# An antibody Fv against a desulfoferrodoxin domain protein

The target was a desulfoferrodoxin ferrous iron-binding domain-containing protein from Omnitrophica WOR_2 bacterium SM23_72. Its site combined strands rich in charged side chains with neighbouring loops. All structures and binding effects described here were computed, and none was measured.

Target sequence: MKKLFLCLLMFSFTATALAHSPTHIEVSFNRETKILAAKIIHPVEKPSNHYIERVEIFLNGSKILRHEISRQDTENEQVVLYLIPDVKTGDELSVRAYCSITGEKEKKIKIE

Starting Fv: VH: EVQLVESGGGLVQPGGSLRLSCAASGFDIDDHRMSWVRQAPGKGLEWVSLIKTSHRTFYADSVKGRFIISRDNSKNTLYLQMNSLRAEDTAVYYCARRSSNSGFGVWGQGTTVTVSS VL: DIQLTQSPSFLSASVGDRVTITCRASQGIEGALAWYQQKPGKAPKLLIYGAKKLQSGVPSRFSGSGSGTEFKLTISSLQPEDFATYYCQQLSGNFTITFGQGTRLEIK

Computed backbone of the complex, before any changes:
Amino acid sequence: MKKLFLCLLMFSFTATALAHSPTHIEVSFNRETKILAAKIIHPVEKPSNHYIERVEIFLNGSKILRHEISRQDTENEQVVLYLIPDVKTGDELSVRAYCSITGEKEKKIKIE
Amino acid sequence: EVQLVESGGGLVQPGGSLRLSCAASGFDIDDHRMSWVRQAPGKGLEWVSLIKTSHRTFYADSVKGRFIISRDNSKNTLYLQMNSLRAEDTAVYYCARRSSNSGFGVWGQGTTVTVSS
Amino acid sequence: DIQLTQSPSFLSASVGDRVTITCRASQGIEGALAWYQQKPGKAPKLLIYGAKKLQSGVPSRFSGSGSGTEFKLTISSLQPEDFATYYCQQLSGNFTITFGQGTRLEIK
């Protein structure tokens, strides 16, 4: 029983090591401060070697910001905060995050 | 109509130097990880070098210290400066764009480098 | 460095056959595995990324599978245009890139 369970954990760990895209992006925009906040969920073992290396922000489809990152905040996530003063009701903001190894994820929000 | 076009290949003597160029069109080279990959006659693919959007550079051990990858964003062009060339550097050299999804999705047609006396 | 070994190195098969090419890594892969097709005199073409995801424009008869140290490229019903050399490729977390030695597929 215990030896079989350990073998299954070894396979599960190996499969997890191949999944590099961020798993989830939580995005919010504060209309008073004009700050876009994103929490990028990206579980890793070594944040100095495996991290969110780049975040791109799109306003209505146009790239307005690129942030190059050299390490991840924690083993589980990268947090970014950006001041975007020209955002209006009806605009679409998009956050695209890139893993340092491979993979990407994008989250869009509409400003109401 | 994303395209990569290599140039600058040719015949060069051992110990010589050569600079390869890769002109990109349909996209901004500064937004992508770019790489050189070579293939010796009748042989498999060998990765040579990578430049990331952060401008960090990486090299295969076989070329480290002899080759320099760079780019000129104003010309939308990737370069490979090859110094101290050896017979084993003889190959077709491909420029390739690495996608965020891990593969090289865009390739040039290649340029041939022959290192011979 | 992670070494990738493909098997077989050479394969001959008939149109309509199911073929499988194996790529083995010398250690567990930190980067995603990709598969390429290369025809004589042409640049490589990306088929599969992330071990199993099909690149846009690639026929659905191509599929990828595997994890850890063993990966497979499968062609479910071989077509005449599938004559080519196939390469696997990995991306390492220490920023190195490795290709397998290649598998040449000939159509009988």

Numbering is sequential along each chain. Binder residues are marked VH or VL, and all others belong to the target. Each variant was compared with its parent, the best design so far.

## CDR-H3 and the surrounding loops

VH S102Q was paired with VL G31V. The serine's backbone had hydrogen-bonded to Thr102, while the glycine had grazed Leu18, His20 and Ile101. The modelled interface held level, and the parent stayed. In a shifted pose, the glutamine only brushed the target and the valine found no steady contact. New bonds to the backbone of target Cys99 and Ser100 may have offset the losses.

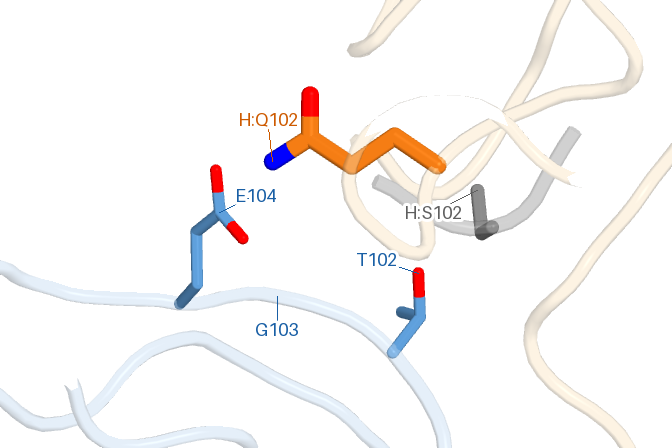
VH S102Q beside target Thr102, Gly103 and Glu104, with the old side chain gray, the new one orange and target residues blue. Only one of the repeated predictions is pictured each time, with dashes for its possible hydrogen bonds; a bond that most other predictions lack is treated as absent in the text.

The next variant combined VH R33I, VH N101Q and VL F95Q. The arginine had formed a salt bridge with Glu53 and bonded to the Cys99 backbone; the other two had made glancing contacts. The modelled interface deteriorated. No reliable pose emerged, so losing the positive charge beside Glu53 is only a possible cause.

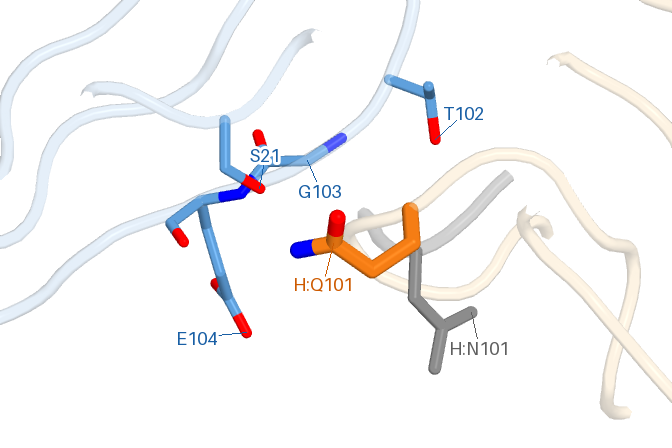
VH N101Q, laid onto the parent's pose, near target Ser21, Thr102, Gly103 and Glu104.

VH S100N came with VL G31L, which replaced the lightly touching glycine. The serine had packed against Tyr98 and hydrogen-bonded to Thr102, Gly103 and Glu104. The modelled interface fared about the same, and neither edit was kept. The asparagine merely skimmed Tyr98 and Glu104, and the leucine had no lasting partner. A shifted pose, with VH Arg33 bonding to the target Ser100 backbone, perhaps compensated.

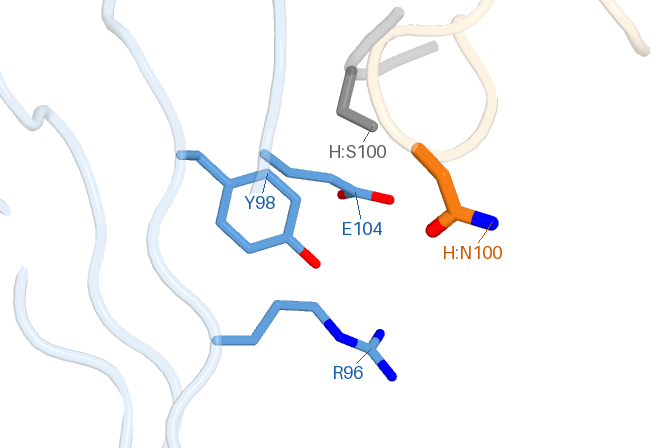
VH S100N with target Arg96, Tyr98 and Glu104.

VH N101F and VH G105D replaced an asparagine that had grazed Thr102 and Gly103 and a glycine without steady contact. The modelled interface improved, and this variant became the parent. The phenylalanine lay against Gly103 and Glu104, its backbone bonding to Thr102. Glycine leaves a strand exposed for a ring to cover, which plausibly helped, although the aspartate could have contributed without engaging the target.

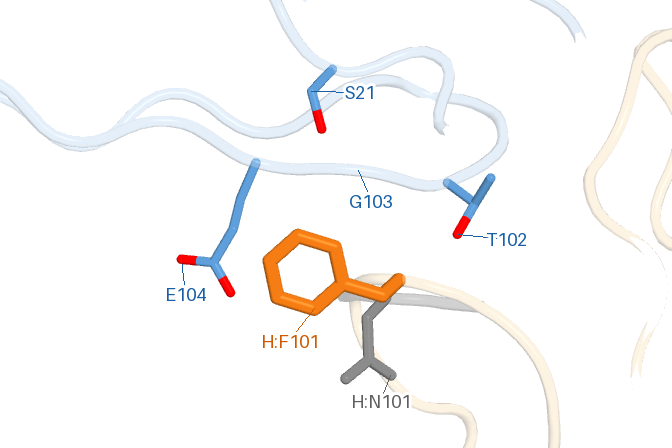
VH N101F with target Ser21, Thr102, Gly103 and Glu104.

VH S102Y and VL G31Y put tyrosines in place of the serine bonded to Thr102 and a glycine now without steady contact. The pair made the modelled interface deteriorate. VH Tyr102 kept the backbone bond and packed against His20 and Thr102, while VL Tyr31 reached Ala15 and Thr16. These added contacts did not explain the decline.

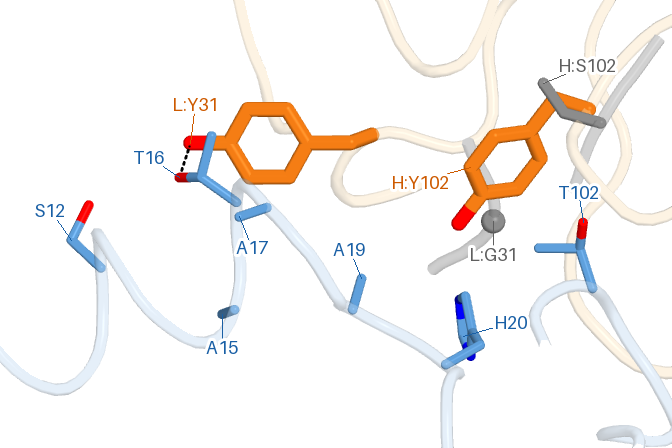
VH S102Y and VL G31Y near target Ala15, Thr16, His20 and Thr102.

## Around target Glu53, Ile101 and His20

VH R33K altered the arginine paired with Glu53. With it came VL L91I and VL G93L, at positions that had brushed Ile101 and, for the glycine, Asn49. An improved modelled interface made this the new parent. The lysine kept the salt bridge and bonded to the backbone of target Ser100 instead of Cys99. VL Ile91 remained peripheral, but VL Leu93 settled against Asn49, His50 and Ile101. Filling that space probably helped, though no edit was tested alone.

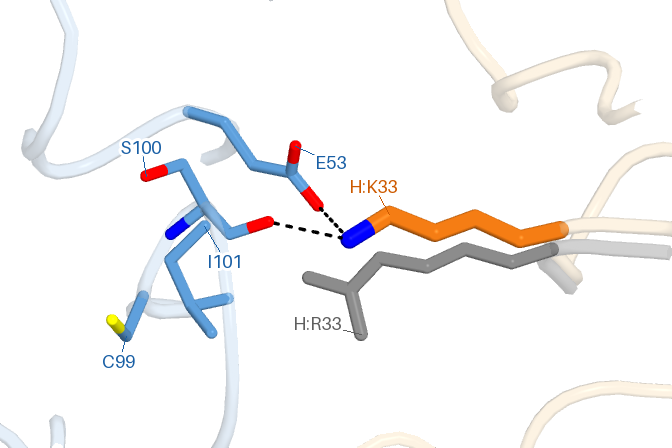
VH R33K with target Glu53, Cys99, Ser100 and Ile101.

In the variant with VH S100H and VL G28P, the outgoing serine had engaged Tyr98, Gly103 and Glu104, and the glycine had skimmed Thr16. The modelled interface deteriorated sharply. Histidine packed against Glu104 without hydrogen-bonding to it, and CDR-L1 lost its packing on Thr16 and Leu18. Either the larger ring or proline's restricted backbone could have been responsible.

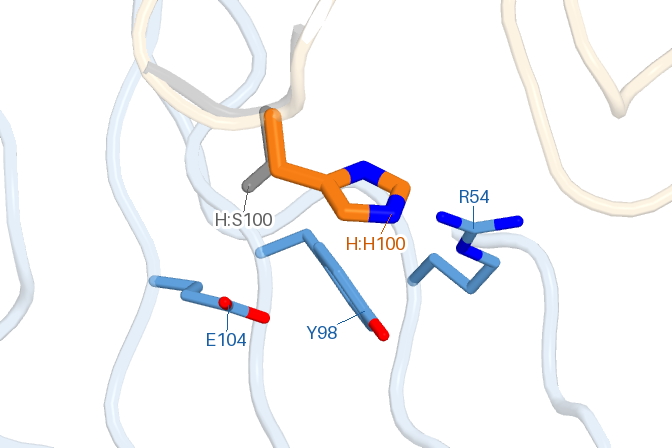
VH S100H with target Arg54, Tyr98 and Glu104.

VH K52R, VL E30G and VL L93V followed. The lysine had bonded to Tyr51 and Glu53, the glutamate had contacted Thr16 and Ala19, and the leucine had covered Asn49, His50 and Ile101. Deterioration of the modelled interface was large. Arginine preserved the lysine's contacts, but valine reached only Ile101, and CDR-L1 lost its backbone bonds to Ala19. A looser VL surface was a plausible cause.

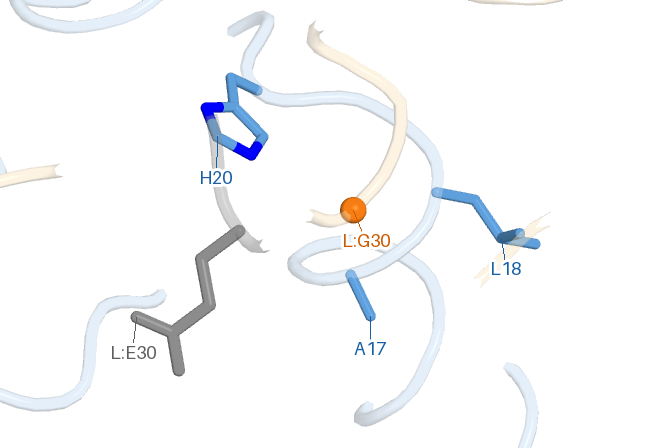
VL E30G, with the parent laid onto the new pose, near target Ala17, Leu18 and His20.

Another variant carried VH S102G, VL A32V and VL F95Y. The serine and alanine had contacted Thr102, and the phenylalanine had rested on target Ser100 and Ile101. The modelled interface improved, and all three edits were carried forward. Tyrosine retained the packing and added hydrogen bonds to target Ser100 and the Asn49 backbone. Valine spanned His20 and Thr102, while glycine hardly touched Thr102. The tyrosine hydroxyl likely suited this polar rim, though its contribution was not isolated.

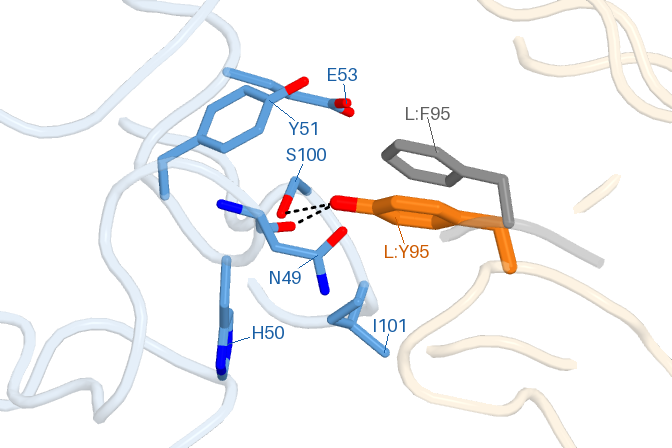
VL F95Y among target Asn49, Tyr51, Ser100 and Ile101.

VH K33Q, VH S100T and VL E30L changed a salt-bridge partner of Glu53, the serine bonded to Glu104 and the glutamate lying against His20. Here the modelled interface deteriorated greatly. Glutamine offered Glu53 only a hydrogen bond, threonine kept its bonds but lost packing on Glu104, and leucine preserved the His20 contacts. Losing the charge pair seems the likeliest cause, consistent with the earlier VH R33I variant.

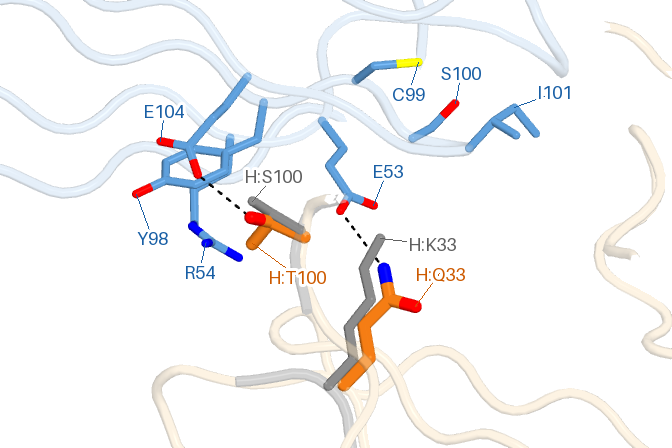
VH S100T and VH K33Q with target Glu53, Tyr98 and Glu104.

VH R56K, VL E30G and VL L93I replaced residues contacting, respectively, Tyr51, His20, and both Asn49 and Ile101. The modelled interface was essentially unchanged, so the parent remained. Lysine and isoleucine reproduced the old contacts, and glycine kept the backbone bond to His20 without the packing. In this parent, the VL Glu30 side chain appeared dispensable.

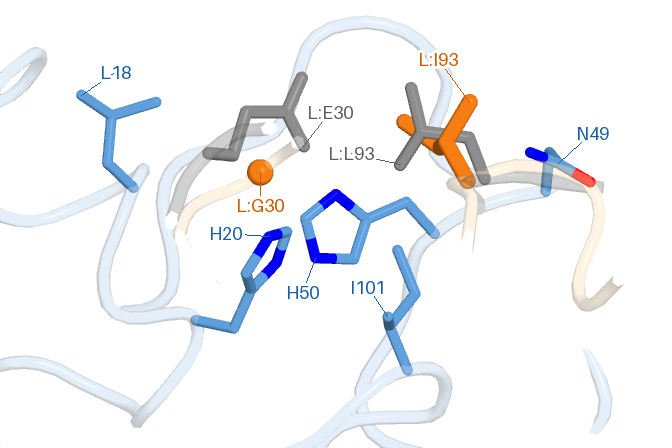
VL L93I and VL E30G near target His20, Asn49, His50 and Ile101.

## The target strands facing VH

VH D30Y and VH D31H were combined with VL V32Y. Both aspartates had formed salt bridges with Arg66, the second also with Lys63, and the valine had packed against His20 and Thr102. The modelled interface deteriorated. VH Tyr30 bonded to and packed against Arg66, VH His31 bonded to Lys63, and VL Tyr32 retained only Thr102. Neutral hydrogen bonds were probably poor substitutes for salt bridges at this basic patch.

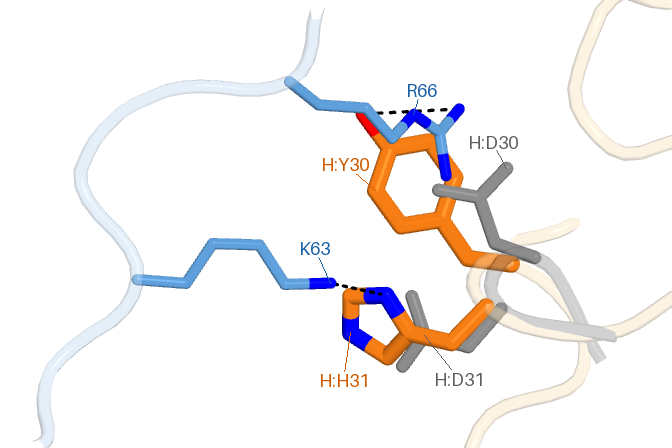
VH D31H and VH D30Y with target Lys63 and Arg66.

VH T53V and VH S100V removed hydroxyls from a threonine bonded to Arg54 and Glu68 and the serine bonded to Glu104. With these edits the modelled interface deteriorated. VH Val53 packed against Arg54 and Arg66, and VH Val100 against Tyr98, Gly103 and Glu104, but the side-chain hydrogen bonds were gone. Covering charged groups without offering polar partners may have been costly.

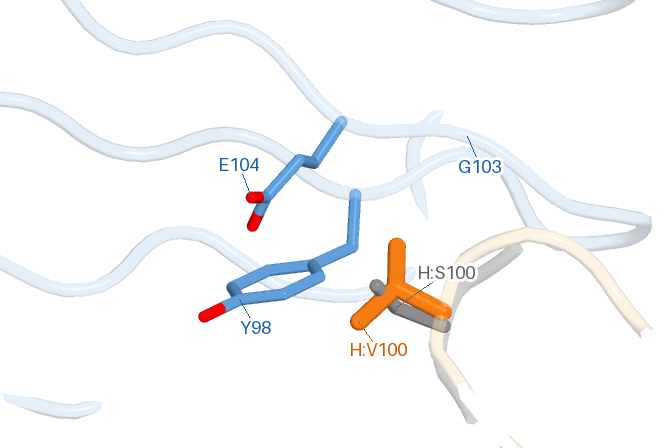
VH S100V with target Tyr98, Gly103 and Glu104.

VH D31N, VH F101Y and VH G102S replaced the aspartate bridging Lys63 and Arg66, the ring over Gly103 and Glu104, and the glycine near Thr102. A steep deterioration of the modelled interface followed. Asparagine hydrogen-bonded only to Lys63, tyrosine kept the ring's packing, and serine made faint contact. The missing negative charge was again a likely factor, though the added hydroxyls could also have mattered.

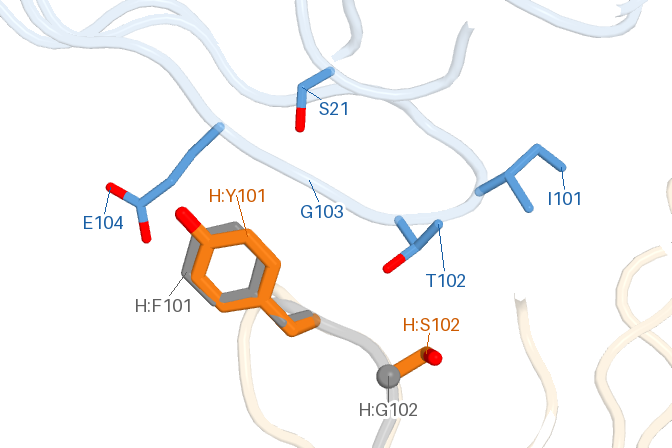
VH F101Y and VH G102S near target Ser21, Thr102, Gly103 and Glu104.

VH R98S, VH F101I and VL E30W changed the arginine bonded to the Ile101 backbone, the ring over Gly103 and Glu104, and the glutamate against His20. The modelled interface deteriorated severely. Serine made no steady contact, isoleucine only skimmed the strand, and CDR-L3 lost its bonds to Asn49. These losses apparently outweighed tryptophan's added packing on His50.

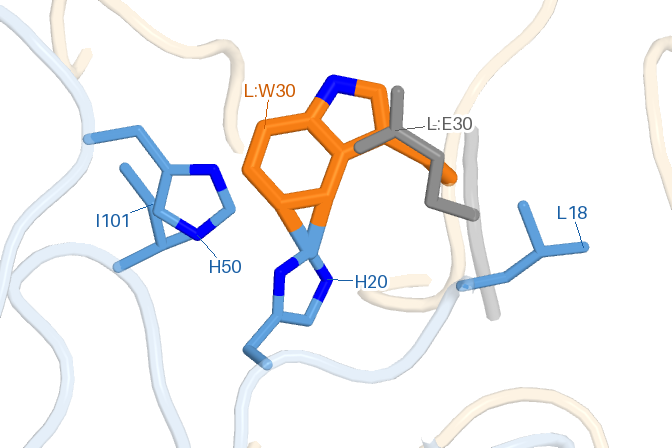
VL E30W with target Leu18, His20, His50 and Ile101.

## The whole interface

The best design carried VH R33K, N101F, S102G and G105D, with VL A32V, L91I, G93L and F95Y. Its modelled interface was greatly improved over the start and confidently predicted.

Final Fv: VH: EVQLVESGGGLVQPGGSLRLSCAASGFDIDDHKMSWVRQAPGKGLEWVSLIKTSHRTFYADSVKGRFIISRDNSKNTLYLQMNSLRAEDTAVYYCARRSSFGGFDVWGQGTTVTVSS VL: DIQLTQSPSFLSASVGDRVTITCRASQGIEGVLAWYQQKPGKAPKLLIYGAKKLQSGVPSRFSGSGSGTEFKLTISSLQPEDFATYYCQQISLNYTITFGQGTRLEIK

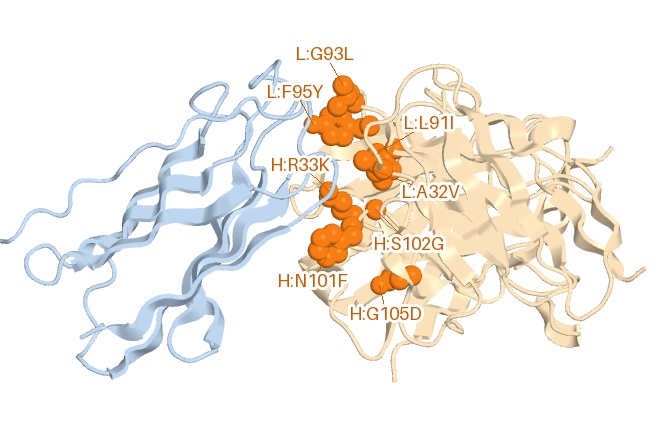
The final complex, with the target pale blue, the binder pale orange and side chains that differ from the start as orange spheres.

Because edits came in groups, preferences at single positions remain inferences. The predictions favored complementary charges: acidic residues at VH 30 and 31 for the Lys63 and Arg66 patch, and basic ones at VH 33 and 52 for Glu53. They also favored VH Thr53 beside Arg54 and Glu68, VH Arg98 at the Ile101 backbone, and a small, polar VH Ser100, although asparagine was tolerated there in a shifted pose.

For packing, they favored phenylalanine at VH 101, valine at VL 32, leucine or isoleucine at VL 93, and a hydrogen-bonding tyrosine at VL 95. They argued against neutralizing salt bridges, stripping hydroxyls beside charged target residues, and adding large aromatics to CDR-L1 simply to gain contact.